Biochemist: A loop phenylalanine stands out at this site on our target, a MATH domain-containing protein from Oryza. The binder is a nanobody, with residues numbered sequentially rather than by an antibody scheme.

Target: MSSIAWNLTEAISAVHDFKVNGYSATKAGRDGDFRSNRLTVGGYEWEIHYNPVLGNYRIAFKVVFLGPVRSGSVRASFRCRLMQYSTSHWCDINGNKHEIYSTAYWRDASGSKHECKEETVSHNFMFSEESSRWVGLMKHSDLESNSSILADDSFRVRCVIAVLKDQQ

Starting nanobody: EVQLVESGGGQVETGGSLRLSCQASGSTFEDYDMAWFRQRPGKEREFVATIYTEFDSKTYGSSVKGRFTISRDNAKSTVYLQMNSLKPEDTAVYYCYARKDGSTSWGQGTQVTVSS

Predicted starting complex, target first:
Amino acid sequence: MSSIAWNLTEAISAVHDFKVNGYSATKAGRDGDFRSNRLTVGGYEWEIHYNPVLGNYRIAFKVVFLGPVRSGSVRASFRCRLMQYSTSHWCDINGNKHEIYSTAYWRDASGSKHECKEETVSHNFMFSEESSRWVGLMKHSDLESNSSILADDSFRVRCVIAVLKDQQ
Amino acid sequence: EVQLVESGGGQVETGGSLRLSCQASGSTFEDYDMAWFRQRPGKEREFVATIYTEFDSKTYGSSVKGRFTISRDNAKSTVYLQMNSLKPEDTAVYYCYARKDGSTSWGQGTQVTVSS
């Protein structure tokens, strides 16, 4: 005999991995935001925006809703985290190497390891070009001193957009 | 909950400038992201500008970028929209909007009319 658990809620989500190349140039530029290609999640269009100089001292990301606008709002959450390069890899059946990335971390003065903060923001989107608030990931000074995260003037971030389905 | 009252609307000639104000009351103003939206005649309400609590960073709608400037004064619990180089298509009711942790509030709106 078995029972089937219900989902009290359901969401459509997608993981989006980004590499930011030319970090120093993005930081030095006069433009505030850099934009991803359009992303489709939950039947809606989105962009992920990168601010290299939030508050003049940190990197940050947000999500922007692009529609289509329908009746009612679109409930969604956005989260992202920095990734760091692992020395591990796997090889596929054709012999190609695939690098492994993990959530980034930092160490305090006592040597204790702390994962880099992953922040989730949520919003009920109603209008085209409406955005979430910024998710501030890391200070420039911390990022620039961490060669496991910032290498070859590049870093990687994993972002998740989750769109909540209407309840039935 | 925060209550919002817009002011500063009116009639202005094409190429002119106008400054809108939105006074907040009833809650801690500095914790809110503040924004302006507008509704042009016969159109849906559309985004104009946001000023975030995080370092007063700002985002603008594509149709107003470079012409409009959003700002805030936490001591006065007020957000502003400086509108320069106004065009007839900027004619709309302008709404103040406040957001904090899933709580949202709207103002009643103020009319801006740009004559040719």
């Amino acid at each position: 005999m078995s029972s089937i658990a219900w989902n009290l809620t359901e969401a459509i989500s997608a993981v989006h991995d980004f590499k930011v190349n030319g970090y120093s140039a993005t930081k030095a530029g006069r433009d505030g935001d850099f934009r991803s290609n359009r992303l489709t999640v939950g039947g809606y269009e989105w962009e992920i925006h990168y601010n290299p100089v939030l508050g003049n001292y940190r990197i940050a990301f947000k999500v922007v809703f692009l529609g289509p606008v329908r009746s009612g709002s679109v409930r969604a959450s956005f989260r992202c985290r920095l990734m760091q390069y692992s020395t591990s890899h796997w090889c596929d059946i054709n012999g190609n190497k695939h690098e492994i990335y993990s959530t980034a971390y930092w160490r305090d003065a006592s040597g204790s390891k702390h994962e880099c903060k992953e922040e989730t923001v949520s919003h009920n989107f109603m209008f085209s070009e409406e955005s979430s608030r910024w998710v501030g990931l890391m200070k420039h000074s911390d990022l620039e001193s961490n060669s496991s995260i910032l290498a070859d003037d590049s870093f990687r971030v994993r972002c998740v957009i989750a769109v909540l389905k209407d309840q039935q | 909950e925060v209550q919002l009252v817009e002011s500063g609307g009116g009639q202005v000639e094409t190429g002119g400038s106008l400054r809108l104000s939105c006074q907040a009351s009833g809650s801690t103003f500095e914790d809110y992201d503040m924004a302006w939206f507008r509704q042009r005649p016969g159109k849906e309400r559309e985004f104009v500008a946001t000023i975030y609590t995080e370092f007063d960073s700002k985002t603008y709608g594509s149709s107003v970028k470079g012409r409009f400037t959003i700002s805030r004064d936490n001591a006065k619990s007020t957000v502003y929209l400086q509108m320069n180089s106004l065009k007839p298509e900027d004619t709309a009711v302008y709404y103040c909007y406040a957001r904090k942790d899933g709580s949202t509030s709207w103002g009643q709106g103020t009319q801006v009319t740009v004559s040719s």

Structural biologist: That target residue, Phe127, rests against the nanobody's framework at Phe37, Arg45 and Trp106. All structures and outcomes here come from computational prediction, not measurement.

Biochemist: What happens with glutamate in place of Asp33 in the nanobody's CDR1 and proline in place of Tyr52 in CDR2?

Structural biologist: Asp33 grazes target Arg133, while Tyr52 hydrogen-bonds to target Ser131 and leans on Trp134. Predicted binding is greatly reduced, with no reliable pose. Proline may distort CDR2, but either replacement could be responsible.

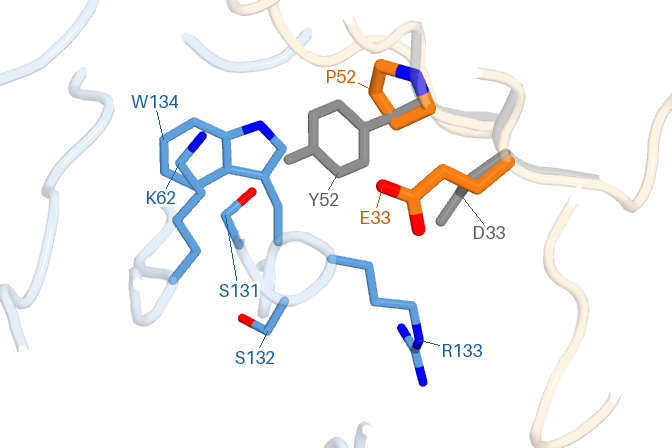
Proline in place of Tyr52 and glutamate in place of Asp33 (old gray, new orange), near target Arg133 and Trp134 (blue). The close-ups each come from a single predicted structure, whose polar contacts are dashed; only those that persist from model to model count as bonds in the text.

Biochemist: And lysine in place of Glu54, asparagine in place of Ser57, glutamate in place of Thr59 and isoleucine in place of Arg99?

Structural biologist: In CDR2, Glu54 brushes target Leu54 and Trp134, while Ser57 and Thr59 hydrogen-bond to target Trp134 and Lys62, respectively. CDR3's Arg99 bonds to target His123 and the Ser131 backbone. The set is computed to be highly unfavorable. No convincing complex emerges, perhaps because that polar network is disrupted.

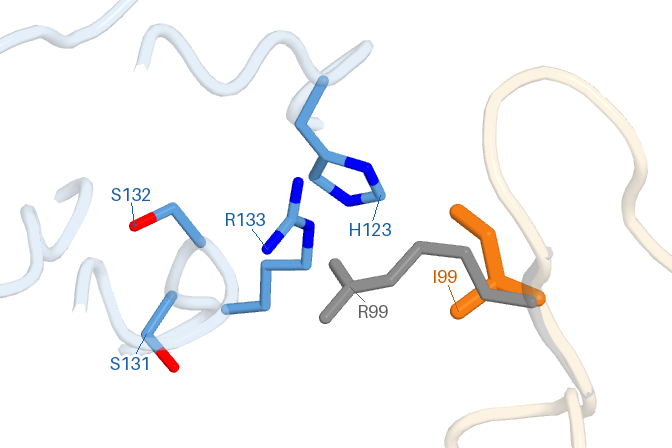
Isoleucine in place of Arg99, near target His123 and Ser131.

Biochemist: What about tyrosine in place of Glu54 with leucine in place of Arg99?

Structural biologist: Glu54 is peripheral, whereas Arg99 also lies against target His123. This is expected to be a much weaker binder, with uncertain placement. Leucine's inability to make arginine's hydrogen bonds may matter.

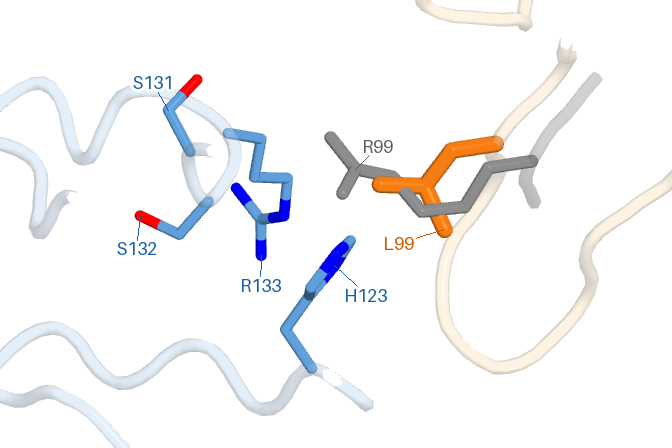
Leucine in place of Arg99, near target His123 and Ser131.

Biochemist: Phenylalanine in place of Tyr52, with serine in place of Thr53?

Structural biologist: Tyr52 touches target Ser131 and Trp134; Thr53 has no steady partner. Predicted binding is improved, and this becomes the working design. Phe52 meets target Lys62 and Trp134, and Ser53 hydrogen-bonds to target Arg133. Keeping the ring while adding a neighboring bond may outweigh losing tyrosine's hydroxyl.

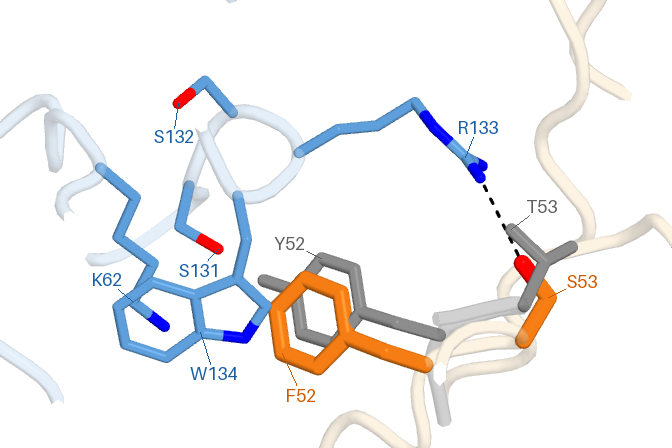
Phenylalanine in place of Tyr52 and serine in place of Thr53, near target Lys62, Arg133 and Trp134.

Biochemist: From there, how does glycine in place of Phe55 fare with isoleucine in place of Lys58?

Structural biologist: Within CDR2, Phe55 covers target Leu54, Gly55 and Tyr57; Lys58 makes no lasting contact. Predicted binding is essentially unchanged, so the working design stays. The pose shifts, Gly55 loses touch, and Ile58's backbone bonds to target Trp134. New framework packing against target Glu130 may offset the missing ring.

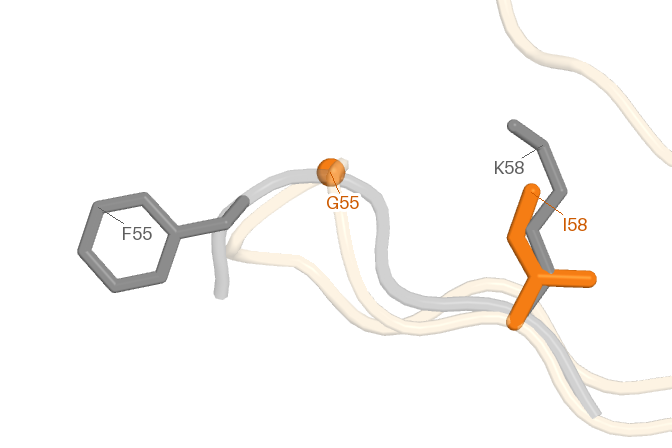
Glycine in place of Phe55 and isoleucine in place of Lys58.

Biochemist: Aspartate in place of both Glu30 and Ser57?

Structural biologist: CDR1's Glu30 has no steady contact; Ser57 bonds to target Trp134. The pair is computed to be unfavorable. Asp57 still bonds to that tryptophan and adds packing, but Arg99 loses its bond to the target's Ser131 backbone. The contacts offer no clear explanation.

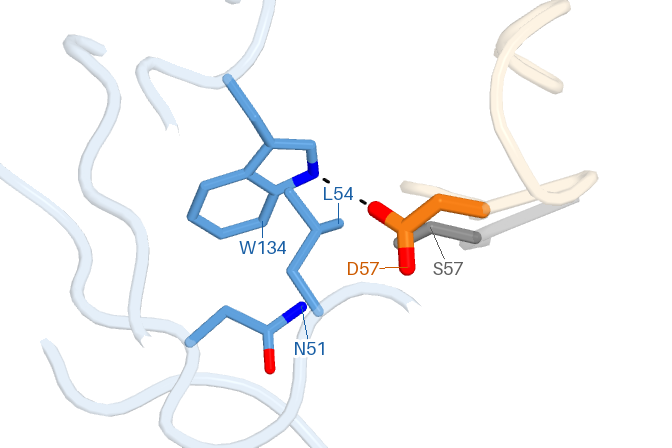
Aspartate in place of Ser57, near target Trp134.

Biochemist: Serine in place of Phe55 and threonine in place of Ser57?

Structural biologist: Phe55 covers the patch around target Tyr57, and Ser57 holds target Trp134. The variant is predicted to bind far more weakly and lacks a dependable pose. Since an earlier trial tolerates losing Phe55, the missing ring alone seems an insufficient explanation; threonine's branching might crowd the tryptophan.

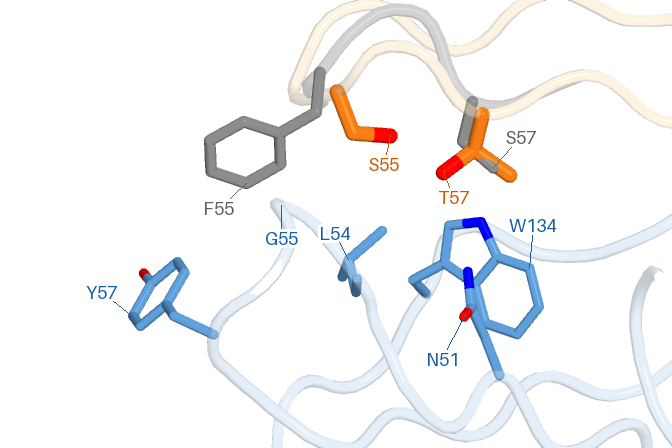
Serine in place of Phe55 and threonine in place of Ser57, near target Tyr57 and Trp134.

Biochemist: What of tryptophan in place of Asp33 and histidine in place of Thr59?

Structural biologist: The nanobody's Asp33 now forms a salt bridge with target Arg133, while Thr59 skims the target's own Asp33 and Lys62. Predicted binding is sharply reduced, and the pose is unresolved. Lost charge pairing and added bulk are both plausible causes.

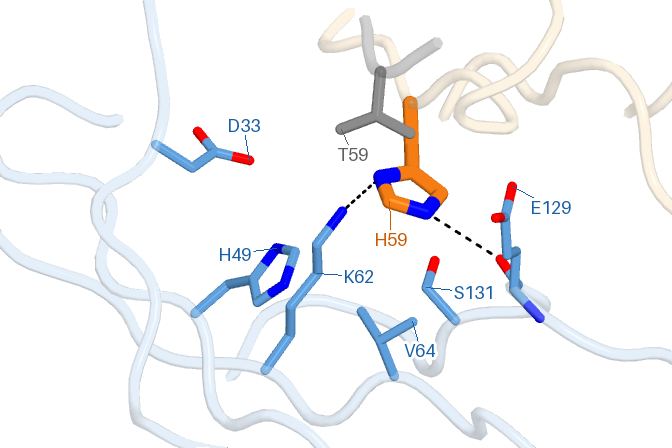
Histidine in place of Thr59, near target Asp33 and Lys62.

Biochemist: And glycine in place of Asp33, with glutamine in place of Arg99?

Structural biologist: Asp33 makes that salt bridge; Arg99 contacts target His123 and Ser131. This is expected to be a weaker binder. In a shifted pose, Gln99 hydrogen-bonds to target His123 and the Asn124 backbone, but Gly33 has no steady partner. Those bonds may not repay the lost bridge.

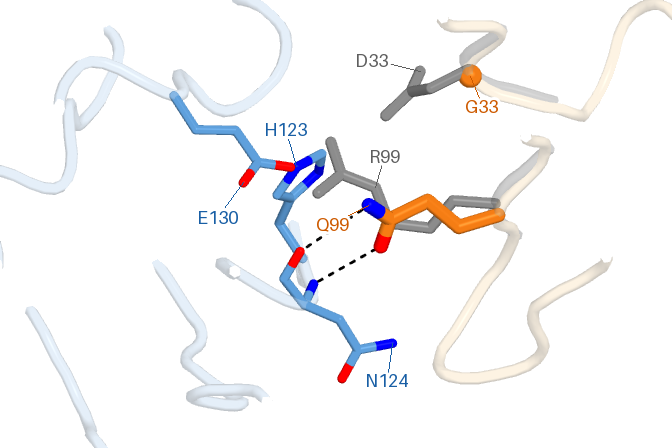
Glutamine in place of Arg99 and glycine in place of Asp33, with target His123 and Asn124.

Biochemist: Take glutamine in place of Ser53, glycine in place of Phe55, and aspartate in place of both Ser57 and Gly102.

Structural biologist: Ser53 bonds to target Arg133, Phe55 covers the target's Tyr57 patch, Ser57 bonds to target Trp134, and CDR3's Gly102 is unengaged. The combination is predicted to bind more tightly and becomes the working design. The pose shifts: Asp57 lies against target Trp134 and bonds to its backbone, Asp102 forms a salt bridge with target Arg75, and the framework reaches target Glu130. Gln53 and Gly55 contribute little contact. Charge pairing may help, though no replacement is tested alone.

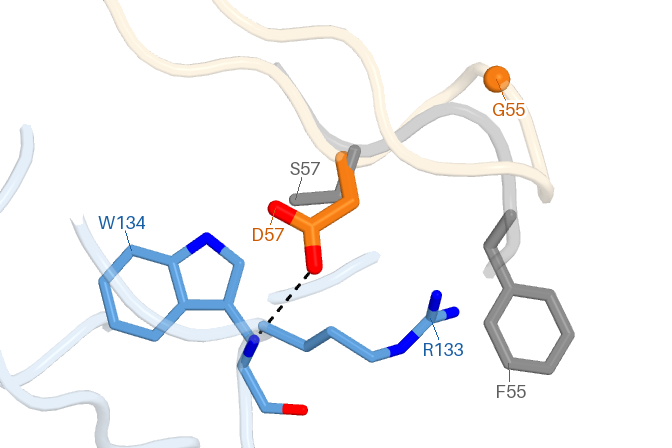
Aspartate in place of Ser57 and glycine in place of Phe55, with target Arg133 and Trp134.

Biochemist: How about lysine in place of Arg99 and glutamine in place of Asp102?

Structural biologist: Arg99 now bonds to target His123 and the Asn124 backbone and pairs with target Glu130; Asp102 pairs with target Arg75. This trial is computed to be strongly unfavorable. Lys99 keeps only the backbone bond, and Gln102 hardly reaches Arg75. Losing those salt bridges probably outweighs a new one between nanobody Lys65 and target Asp33.

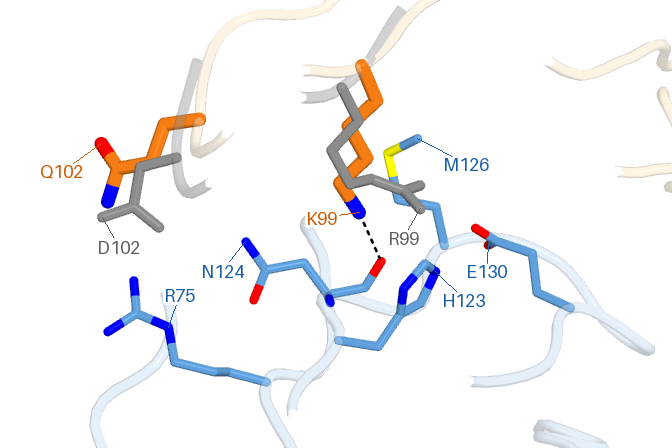
Lysine in place of Arg99 and glutamine in place of Asp102, near target Arg75, Asn124 and Glu130.

Biochemist: Leucine in place of Met34 in CDR1, and aspartate in place of Thr104 in CDR3?

Structural biologist: Neither original residue steadily touches the target. The pair is computed to be favorable and joins the working design. The new residues make no steady contact either, although nanobody Phe37 gains packing against target Met126. The effect may be indirect.

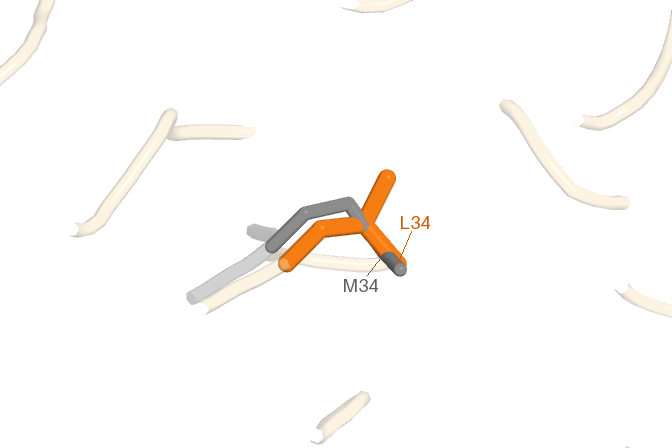
Leucine in place of Met34.

Biochemist: Aspartate in place of Tyr97 and phenylalanine in place of Arg99?

Structural biologist: In CDR3, Tyr97 rests on target Met126, and Arg99 bonds to the target's Asn124 backbone. Predicted binding is greatly reduced, leaving no trustworthy pose. A carboxylate probably suits methionine poorly, and phenylalanine's ring cannot supply arginine's hydrogen bond.

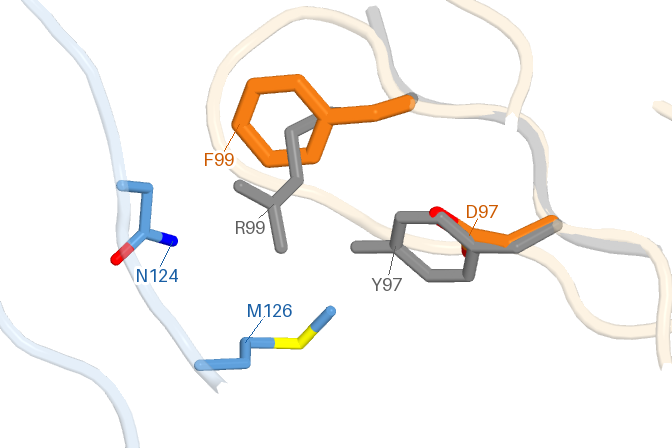
Phenylalanine in place of Arg99 and aspartate in place of Tyr97, near target Asn124 and Met126.

Biochemist: Tyrosine in place of both Phe52 and Asp102?

Structural biologist: Phe52 now nestles against target His123, Ser132 and Arg133; Asp102 only grazes target Arg75. This is expected to be a much weaker binder. Tyr52 bonds to the target's Ser131 backbone and Tyr102 meets target Arg75 and Asn124, but nanobody Phe37 loses target Met126 and Glu130. The new contacts may come at the framework's expense.

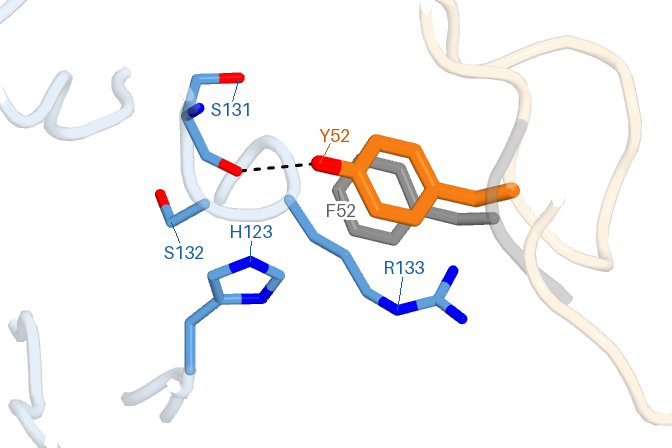
Tyrosine in place of Phe52, near target Ser131, Ser132 and Arg133.

Biochemist: Methionine in place of Phe52 and glutamate in place of Tyr97?

Structural biologist: Those rings lie against the target's His123 region and Met126, respectively. The variant is predicted to bind far more weakly, with no credible placement. Flexible or charged side chains may substitute poorly for aromatic packing.

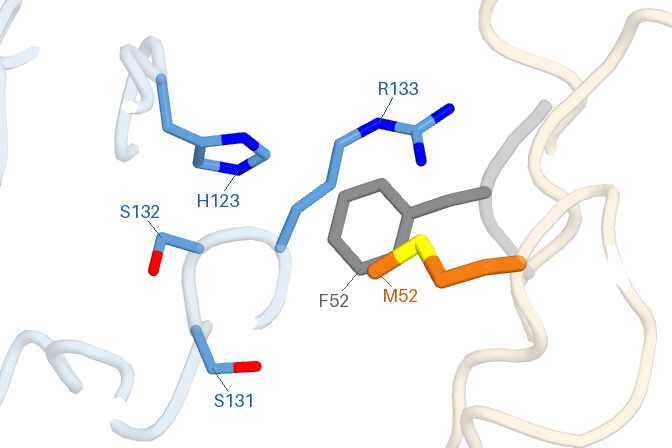
Methionine in place of Phe52, near target His123, Ser132 and Arg133.

Biochemist: Which design comes out best overall?

Structural biologist: The working design carrying Leu34, Phe52, Gln53, Gly55, Asp57, Asp102 and Asp104. It is predicted to bind much more tightly than the start, with moderate confidence in its interface.

Final nanobody: EVQLVESGGGQVETGGSLRLSCQASGSTFEDYDLAWFRQRPGKEREFVATIFQEGDDKTYGSSVKGRFTISRDNAKSTVYLQMNSLKPEDTAVYYCYARKDDSDSWGQGTQVTVSS

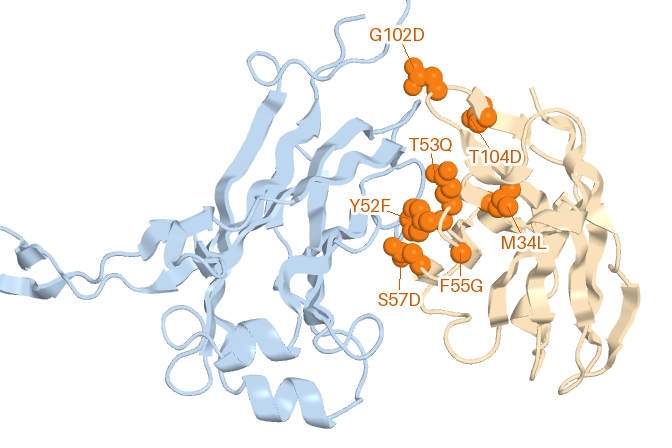
The final complex, target pale blue and nanobody pale orange, with side chains that differ from the start as orange spheres.

Biochemist: So what does this target want from a binder?

Structural biologist: The predictions favor aromatic packing around target Met126 and Phe127, supplied by nanobody Phe37, Tyr97 and Trp106, with Arg45 alongside and Phe47 against target Glu129 and Glu130. In CDR2, they favor phenylalanine at 52 and compact hydrogen-bonding residues at 57 and 59, facing target Trp134 and Lys62. In CDR3, they favor arginine at 99 and aspartate at 102, near target Arg75.

They argue against replacing the nanobody's Asp33 or Arg99, removing the ring at 52, or putting an acid at 97. Every trial combines replacements, so each single-position preference remains an inference.